Side-chain replacements in an antibody Fv against a YecH family metal-binding protein

A binder to this bacterial YecH family metal-binding protein has to match a chemically mixed surface. The site combines short strands, whose backbones offer hydrogen bonds, with an aromatic ring, histidines, cysteines and charges of both signs. Covering such polar groups costs them their water, so a binder needs to supply partners as well as a fitting shape.

Target sequence: MSEDNKQIHGHAVMDMMIAADKPYSRETLRAEIIQRYGEDARFYTCSASDLDADELIDFLEAHGKFAGADSSFRVDPSKRCADDE

Starting Fv: VH: EVQLQESGPSLVKPSQTLSLTCSVTGDSVTSRAWSWIRKFPGNKLEYMGYIFSQGNIFYHPSLKSRISITRDTSKNQYYLQLNSVTTEDTATYYCARMDYMYWGQGTSVTVSS VL: DIVLTQSPATLSVTPGDSVSLSCRASQSVLRNLHWYQQKSHESPRLLIKYVSERLSGIPSRFSGSGSGTDFTLSINSVETEDFGMYFCQQSLILPMTFGGGTKLEIK

Co-folded model of the target and the binder:
């Protein structure tokens, strides 16, 4: 139960993925987000807010931020600027 | 290109409500998040709140009890309402797109008896 | 809220000098740190986003560095149009916050 309405920028998750320098599945990405930021973490982007980890992953995928297969993907470095759109 | 323009009163009395309008051209108020920022005397800048594409809003916790941000998509405008103002709300008020590449000119608001 | 502390409060320099402006965060903001310039009677202008990404049209004499809690804006060979206020801003966690600013002034 959170009274703290703080929200973390989705760019941080893309930077986490770049720094880890490894491919992800949705499941490993979700787990790493939760491990880093907690189960109750909320995220925002240049257009959306109050996203949980799954919704953030959906947002990033829908905006073309990932490259590779569904079970083995990375951040596309050319698409890292999530705020440009 | 994208342009933002603030409008509203330059003088408001204590205990009244400050109401400002941001008019947006060259982009839609529903395509991104949009914010209100203010600059106090002494050059302190403060984000007041943000309205996101789906209409949900984040307010600065210190203002949450007296701030309201709304929009009118048909006019392509969004609005600030700050209730129960005091002299400490004297500031220049800016509207800006969330990527902060586009700002309005700013509008100076003085709260005084 | 994440507090950003800028130092020094004022830098007095001669055109042609090179300067460094410091921004320190009360907790890590990772690379979610941005720099703005504001001249008298103007709106803030974004110079650099995400520590080091200079926006289009910003002169190459501006550069940024740092990560975590310690960040620097560098201006190599200050020009007369560079005088004004400089602010850092974090976007990692809402609410976004600004530093207190550094005034860059002649002499």
């Amino acid at each position: 139960m959170s009274e703290d309405n703080k929200q973390i920028h989705g760019h941080a998750v893309m930077d986490m993925m770049i720094a880890a320098d490894k491919p992800y599945s949705r499941e490993t990405l979700r787990a790493e987000i939760i491990q880093r930021y907690g189960e109750d973490a909320r995220f925002y982007t240049c257009s959306a807010s109050d996203l949980d980890a799954d919704e953030l992953i959906d947002f990033l995928e829908a905006h073309g931020k990932f490259a590779g297969a569904d079970s083995s993907f990375r951040v596309d470095p050319s698409k890292r600027c999530a705020d440009d759109e | 290109e994208v342009q933002l323009q603030e409008s509203g009163p330059s003088l408001v009395k204590p205990s009244q409500t400050l109401s400002l309008t941001c008019s947006v051209t060259g982009d839609s108020v529903t395509s991104r998040a949009w914010s209100w920022i203010r600059k106090f005397p002494g050059n302190k800048l403060e984000y007041m709140g943000y309205i996101f594409s789906q209409g949900n809003i984040f307010y600065h916790p210190s203002l949450k009890s007296r701030i309201s941000i709304t929009r009118d998509t048909s006019k392509n405008q969004y609005y600030l309402q700050l209730n129960s103002v005091t002299t400490e709300d004297t500031a220049t008020y800016y509207c800006a797109r969330m990527d902060y590449m586009y700002w309005g000119q700013g509008t100076s608001v003085t709260v005084s008896s | 809220d994440i507090v950003l502390t800028q130092s020094p409060a004022t830098l007095s320099v001669t055109p042609g000098d090179s300067v460094s402006l410091s921004c320190r965060a009360s907790q890590s903001v990772l690379r979610n740190l941005h720099w703005y310039q504001q001249k008298s009677h103007e709106s803030p202008r974004l110079l650099i986003k995400y520590v080091s990404e200079r926006l289009s049209g910003i002169p190459s004499r501006f550069s940024g560095s740092g990560s975590g809690t310690d960040f620097t804006l560098s201006i190599n060979s200050v020009e007369t149009e560079d005088f004004g206020m400089y602010f850092c801003q974090q976007s990692l966690i809402l609410p976004m916050t600004f530093g207190g600013g550094t005034k860059l002034e002649i002499k």

All structures and changes in binding described here come from computer modelling, and none from experiment. Numbering runs sequentially along each chain. Antibody residues are marked heavy or light, and unmarked residues belong to the target.

In the starting model, CDR-H1 and CDR-H2 meet the stretch from Y44 to S49. CDR-L3 pairs with the backbone of Q7 and H9, while CDR-L1 and CDR-L2 reach the helix bearing H11 and A12. Each variant is built on the best design so far and compared with it.

The first variant combines light Y50→R and light L94→F, and predicted affinity decreases sharply. Light Y50 in CDR-L2 had rested against H11, while light L94 in CDR-L3 had formed a backbone hydrogen bond with Q7 and packed against Q7 and Y44. The variant has no reliable pose, so its contacts cannot be read and neither replacement can be singled out.

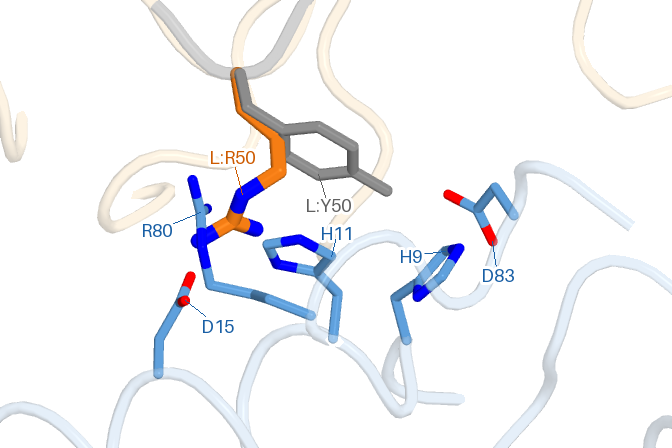
Light Y50→R overlaid on the earlier pose near H9, H11, D15, R80 and D83, with the old side chain gray, the new one orange and target residues blue. Here and below, any dashes link polar atoms that lie close in one sampled model; a bond that most other predictions lack is treated as absent in the text.

Heavy F52→L with light L94→K is expected to hurt greatly. The heavy F52 ring in CDR-H2 had covered Y44 and S47 through S49. Again the model finds no dependable placement. Shrinking that ring and putting a charge where leucine met Y44 could each weaken the packing.

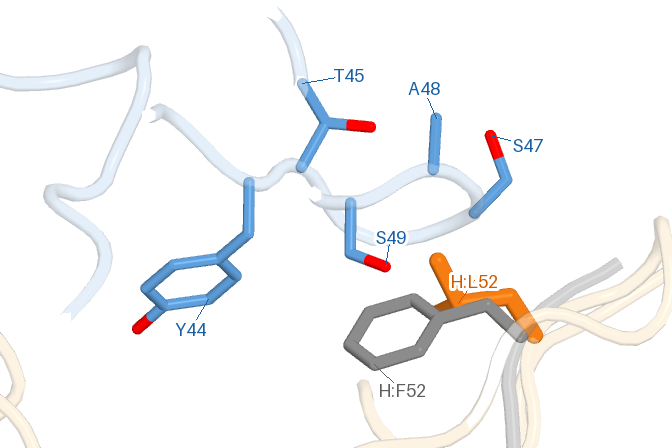
Heavy F52→L overlaid on the earlier pose beside Y44, T45, S47, A48 and S49.

With heavy S53→W and heavy N56→Y, both in CDR-H2, predicted affinity decreases steeply. Tryptophan keeps the backbone pairing and packing with S47 but lacks a further hydrogen bond that serine made there. Tyrosine trades the hydrogen bond to S49 for packing against S49 and D50. This polar edge may favor hydrogen bonds over two bulky rings.

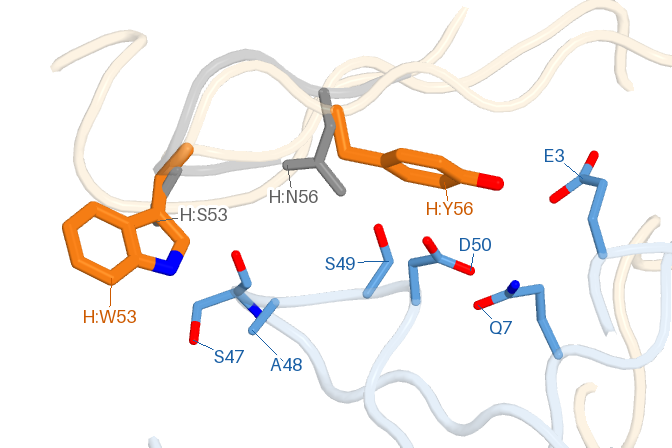
Heavy S53→W and heavy N56→Y near Q7, S47, A48, S49 and D50.

Light N32→D together with light I93→L increases predicted affinity. In CDR-L1, the asparagine only grazed H11, whereas aspartate packs against it, hydrogen-bonds to it and forms a salt bridge with R80. Light L93 in CDR-L3 lies against I8, where isoleucine met K6. A well-placed negative charge and a better hydrophobic match are both plausible contributors. This becomes the best design so far.

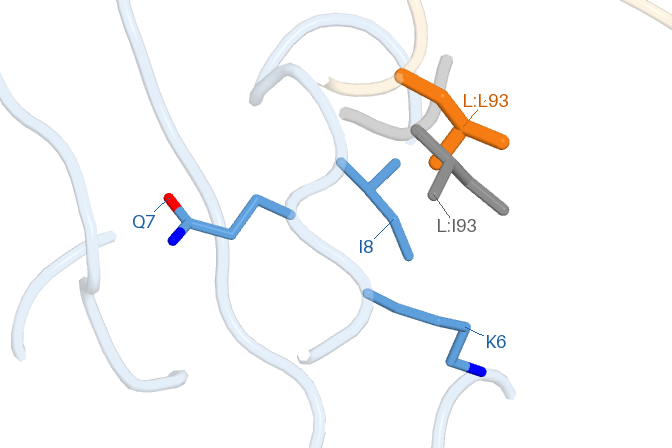
Light I93→L beside K6, Q7 and I8.

Next come light L30→V and light K49→T, which bring a large decrease in predicted affinity. The shorter valine loses leucine's contact with A12. Light position 49, in the framework, makes no lasting target contact as either residue. Light D32 also loses its salt bridge and light Y50 its packing against C81, suggesting a disturbance that spreads to neighboring residues.

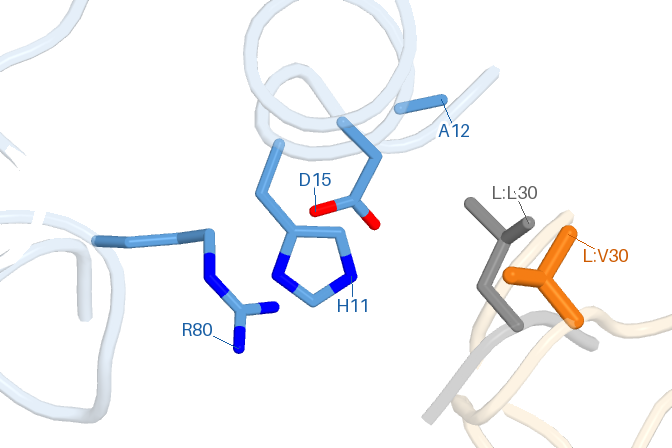
Light L30→V near H11, A12, D15 and R80.

The pairing of heavy R97→V and light L93→T is expected to hurt badly. Threonine merely brushes K6, Q7 and I8, giving up the hydrophobic contact with I8. Neither residue at heavy 97 in CDR-H3 steadily touches the target, so any effect there is probably indirect. The light-chain contacts with R80 and C81 again disappear.

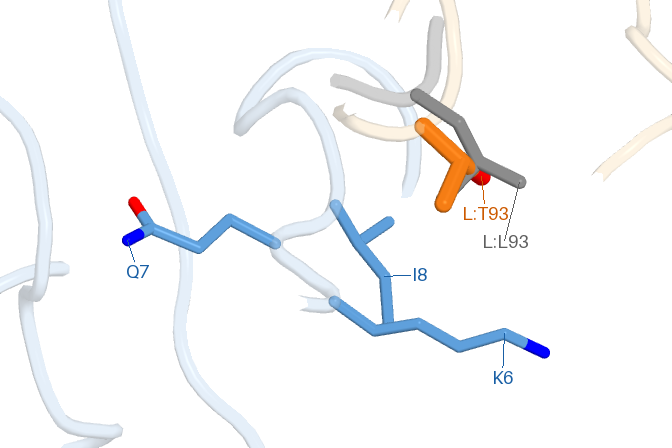
Light L93→T beside K6, Q7 and I8.

Heavy R32→N, made alone in CDR-H1, decreases predicted affinity. Both side chains only skim C46 and D84, so their direct contacts explain little. Elsewhere, heavy F52 and heavy Q54 gain contacts, while heavy S53 stops packing against S47 and light D32 lets go of H11. Arginine's positive charge may suit the target's acidic tail, D83 to E85.

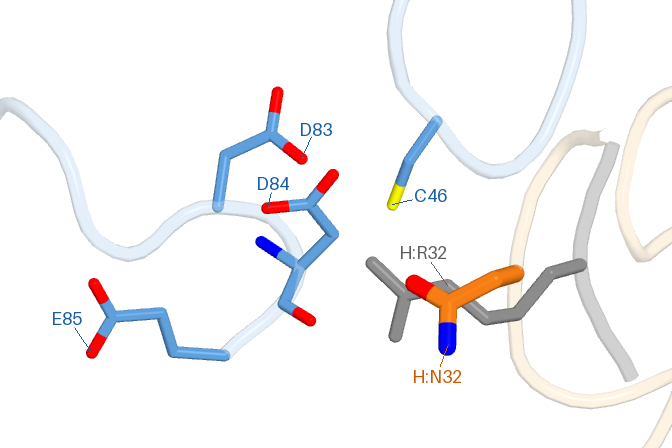
Heavy R32→N near C46, D83, D84 and E85.

Heavy S53→A, also made alone, is expected to help. Alanine keeps serine's backbone hydrogen bond and packing with S47, and heavy R32 gains a hydrogen bond to the D84 backbone. The hydroxyl appears dispensable, and a small nonpolar group may sit more easily here, though the contacts do not settle the reason. The replacement is carried forward.

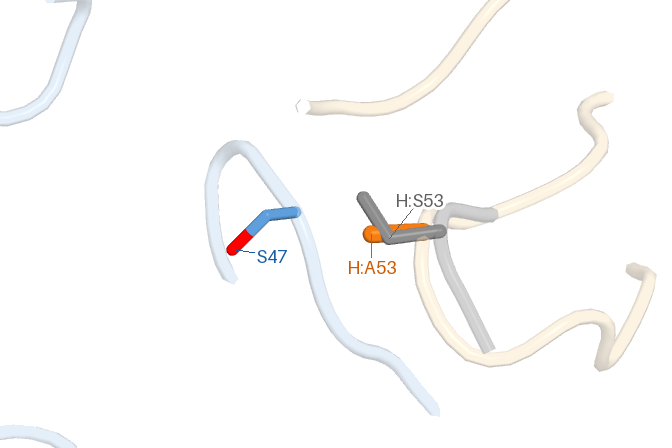
Heavy S53→A beside S47.

Heavy S31→V with heavy D99→Y leaves predicted affinity essentially unchanged. In CDR-H3, aspartate hardly reached E85, while tyrosine hydrogen-bonds to H9 and packs against C46 and D84. In CDR-H1, valine loses serine's faint contact with S47, and the heavy R32 bond to D84 goes too. Gains and losses may cancel, and neither replacement is kept.

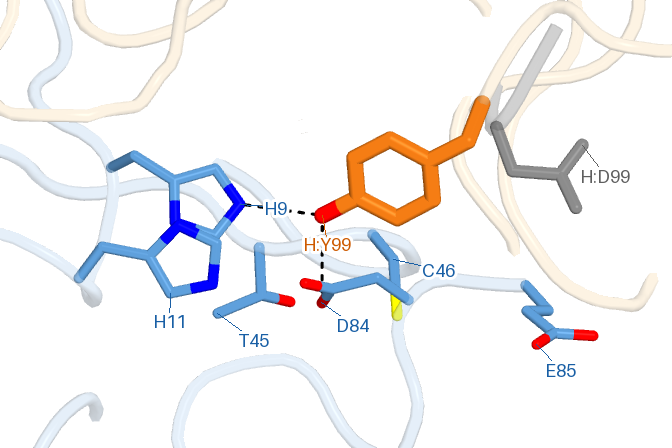
Heavy D99→Y among H9, H11, T45, C46, D84 and E85.

When light D32→P is combined with light P95→E, predicted affinity decreases greatly. Proline cannot reproduce the polar bonds to H11 and R80 and only grazes D15. The glutamate in CDR-L3 turns a marginal contact with N5 into packing and a backbone hydrogen bond, apparently too little to compensate. Moving prolines may also reshape both loops.

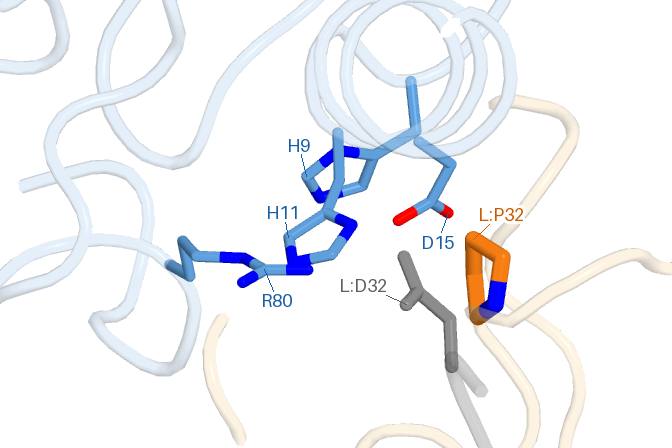
Light D32→P near H9, H11, D15 and R80.

For light D32→Y with light Y50→A, the decrease in predicted affinity is large. The new tyrosine packs against H9, H11 and A12 and hydrogen-bonds to D15 and the helix backbone, but it forms no salt bridge with R80. Alanine gives up the packing against H11 and C81 and a hydrogen bond to D83. Extensive contact with one helix seems a poor exchange for these links to the target's C-terminal region.

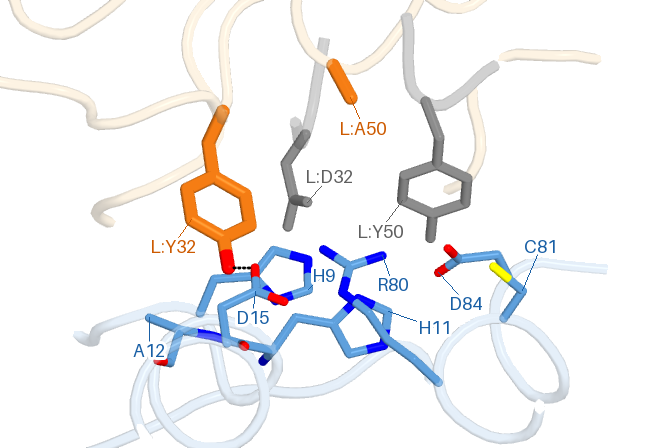
Light D32→Y and light Y50→A among H9, H11, A12, D15, R80, C81 and D84.

Light Y50→N and light S91→L together are expected to hurt. Asparagine only brushes H11 and R80, losing the tyrosine's contacts with C81 and D83. Leucine in CDR-L3 keeps the backbone hydrogen bond to Y44 and adds packing against H9. The missing ring is the more visible explanation, although the two effects are not separated.

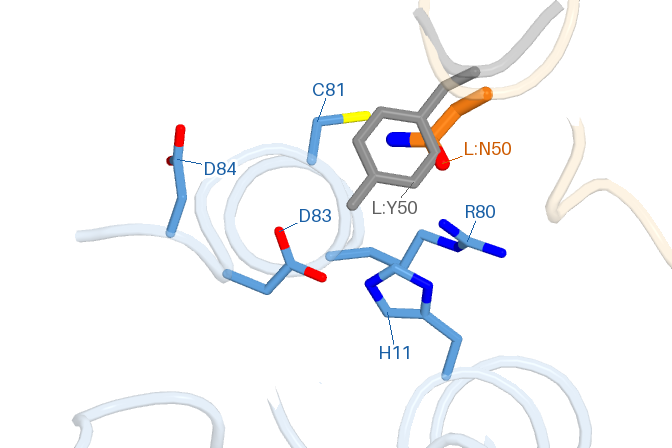
Light Y50→N near H11, R80, C81, D83 and D84.

Heavy R32→N, now accompanied by light L94→Q, decreases predicted affinity severely. Asparagine loses the hydrogen bond to the D84 backbone, and heavy F58 no longer rests on Q7. Glutamine keeps leucine's backbone bond to Q7 and its packing against Q7 and Y44. Since heavy R32→N alone was predicted to cost less in an earlier design, a polar group against Y44 may add a penalty.

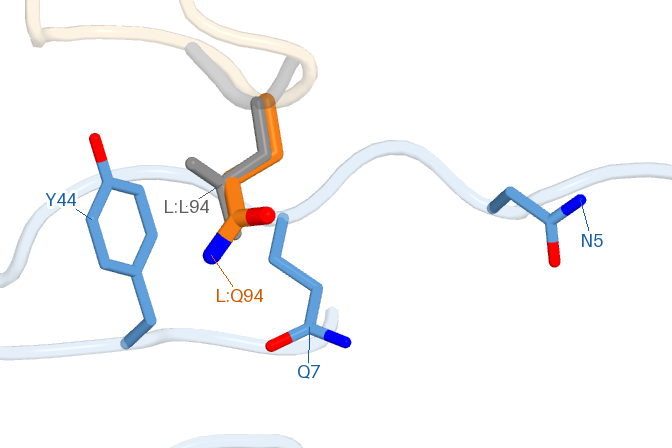
Light L94→Q beside N5, Q7 and Y44.

Under light D32→S and light Y50→W, predicted affinity decreases. Serine makes no stable contact in place of aspartate's bonds to H11 and R80. Tryptophan still covers H11 and C81 and also reaches H9, but loses the bond to D83. The decline is milder than with light D32→Y and light Y50→A, consistent with a ring at light 50 preserving part of the fit.

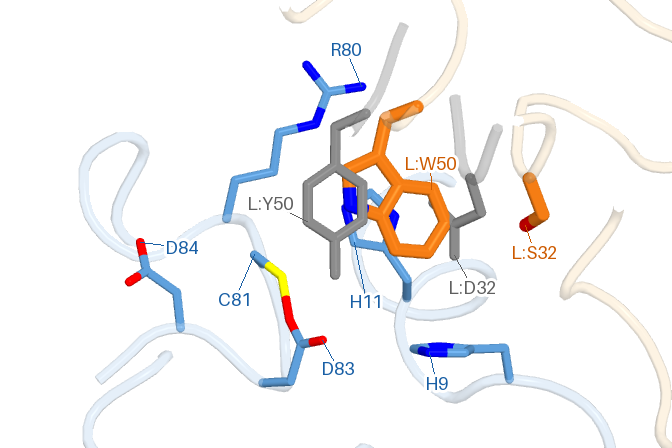
Light D32→S and light Y50→W among H9, H11, R80, C81, D83 and D84.

Heavy A33→S with heavy F58→I is expected to help. In CDR-H1, alanine bonded to C46 backbone to backbone, while serine, which adds a hydroxyl, also hydrogen-bonds to the C46 backbone. Isoleucine in CDR-H2 packs against Q7 and S49, where phenylalanine met N5 and Q7, so it spans two target strands. Heavy Q54 gains a backbone bond with S47, and heavy R32 loses its bond to D84. Both replacements are kept, with their separate contributions unknown.

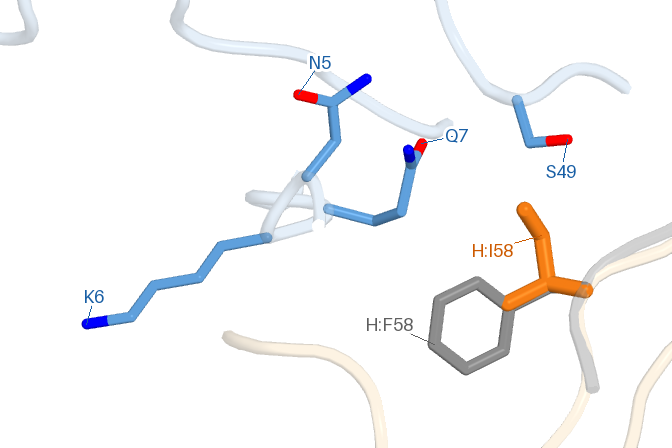
Heavy F58→I near N5, K6, Q7 and S49.

This variant is the best design overall, with a confidently modelled interface and predicted affinity far above that of the start. It carries heavy A33→S, S53→A and F58→I, and light N32→D and I93→L.

Final Fv: VH: EVQLQESGPSLVKPSQTLSLTCSVTGDSVTSRSWSWIRKFPGNKLEYMGYIFAQGNIIYHPSLKSRISITRDTSKNQYYLQLNSVTTEDTATYYCARMDYMYWGQGTSVTVSS VL: DIVLTQSPATLSVTPGDSVSLSCRASQSVLRDLHWYQQKSHESPRLLIKYVSERLSGIPSRFSGSGSGTDFTLSINSVETEDFGMYFCQQSLLLPMTFGGGTKLEIK

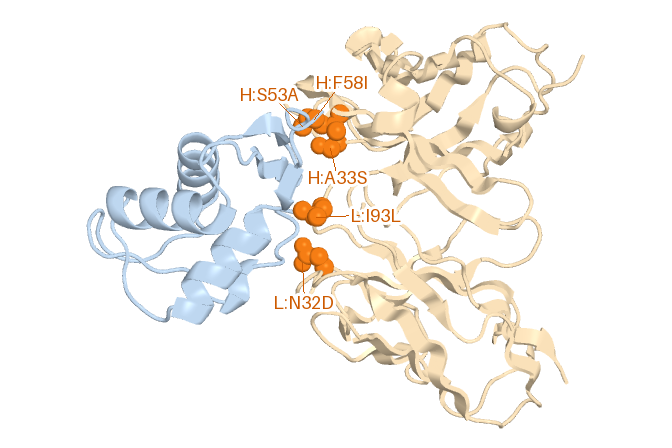
The final complex, with the target pale blue, the binder pale orange and side chains that differ from the start as orange spheres.

The predictions favor a binder that hydrogen-bonds to the target's backbone and surrounds those bonds with moderately sized hydrophobic groups. On the heavy chain, this means serine at 33 against C46, an aromatic ring at 52 over Y44 to S49, alanine at 53 against S47, asparagine at 56 bonding to S49 and isoleucine at 58 between Q7 and S49. Arginine at heavy 32 is favored over asparagine, despite its inconstant contacts. On the light chain, the backbone of 91, 92 and 94 engages Y44, H9 and Q7, while leucines at 30, 93 and 94 cover A12, I8 and Y44. An aspartate at light 32 serves H11 and R80, and a tyrosine at light 50 covers H11 and C81.

The predictions argue against removing that aspartate or that ring, crowding the S47 to S49 edge with large aromatics, and making light 93 or 94 polar. Most of this evidence comes from paired replacements, so it is firmest for heavy 32 and 53, which were also changed alone.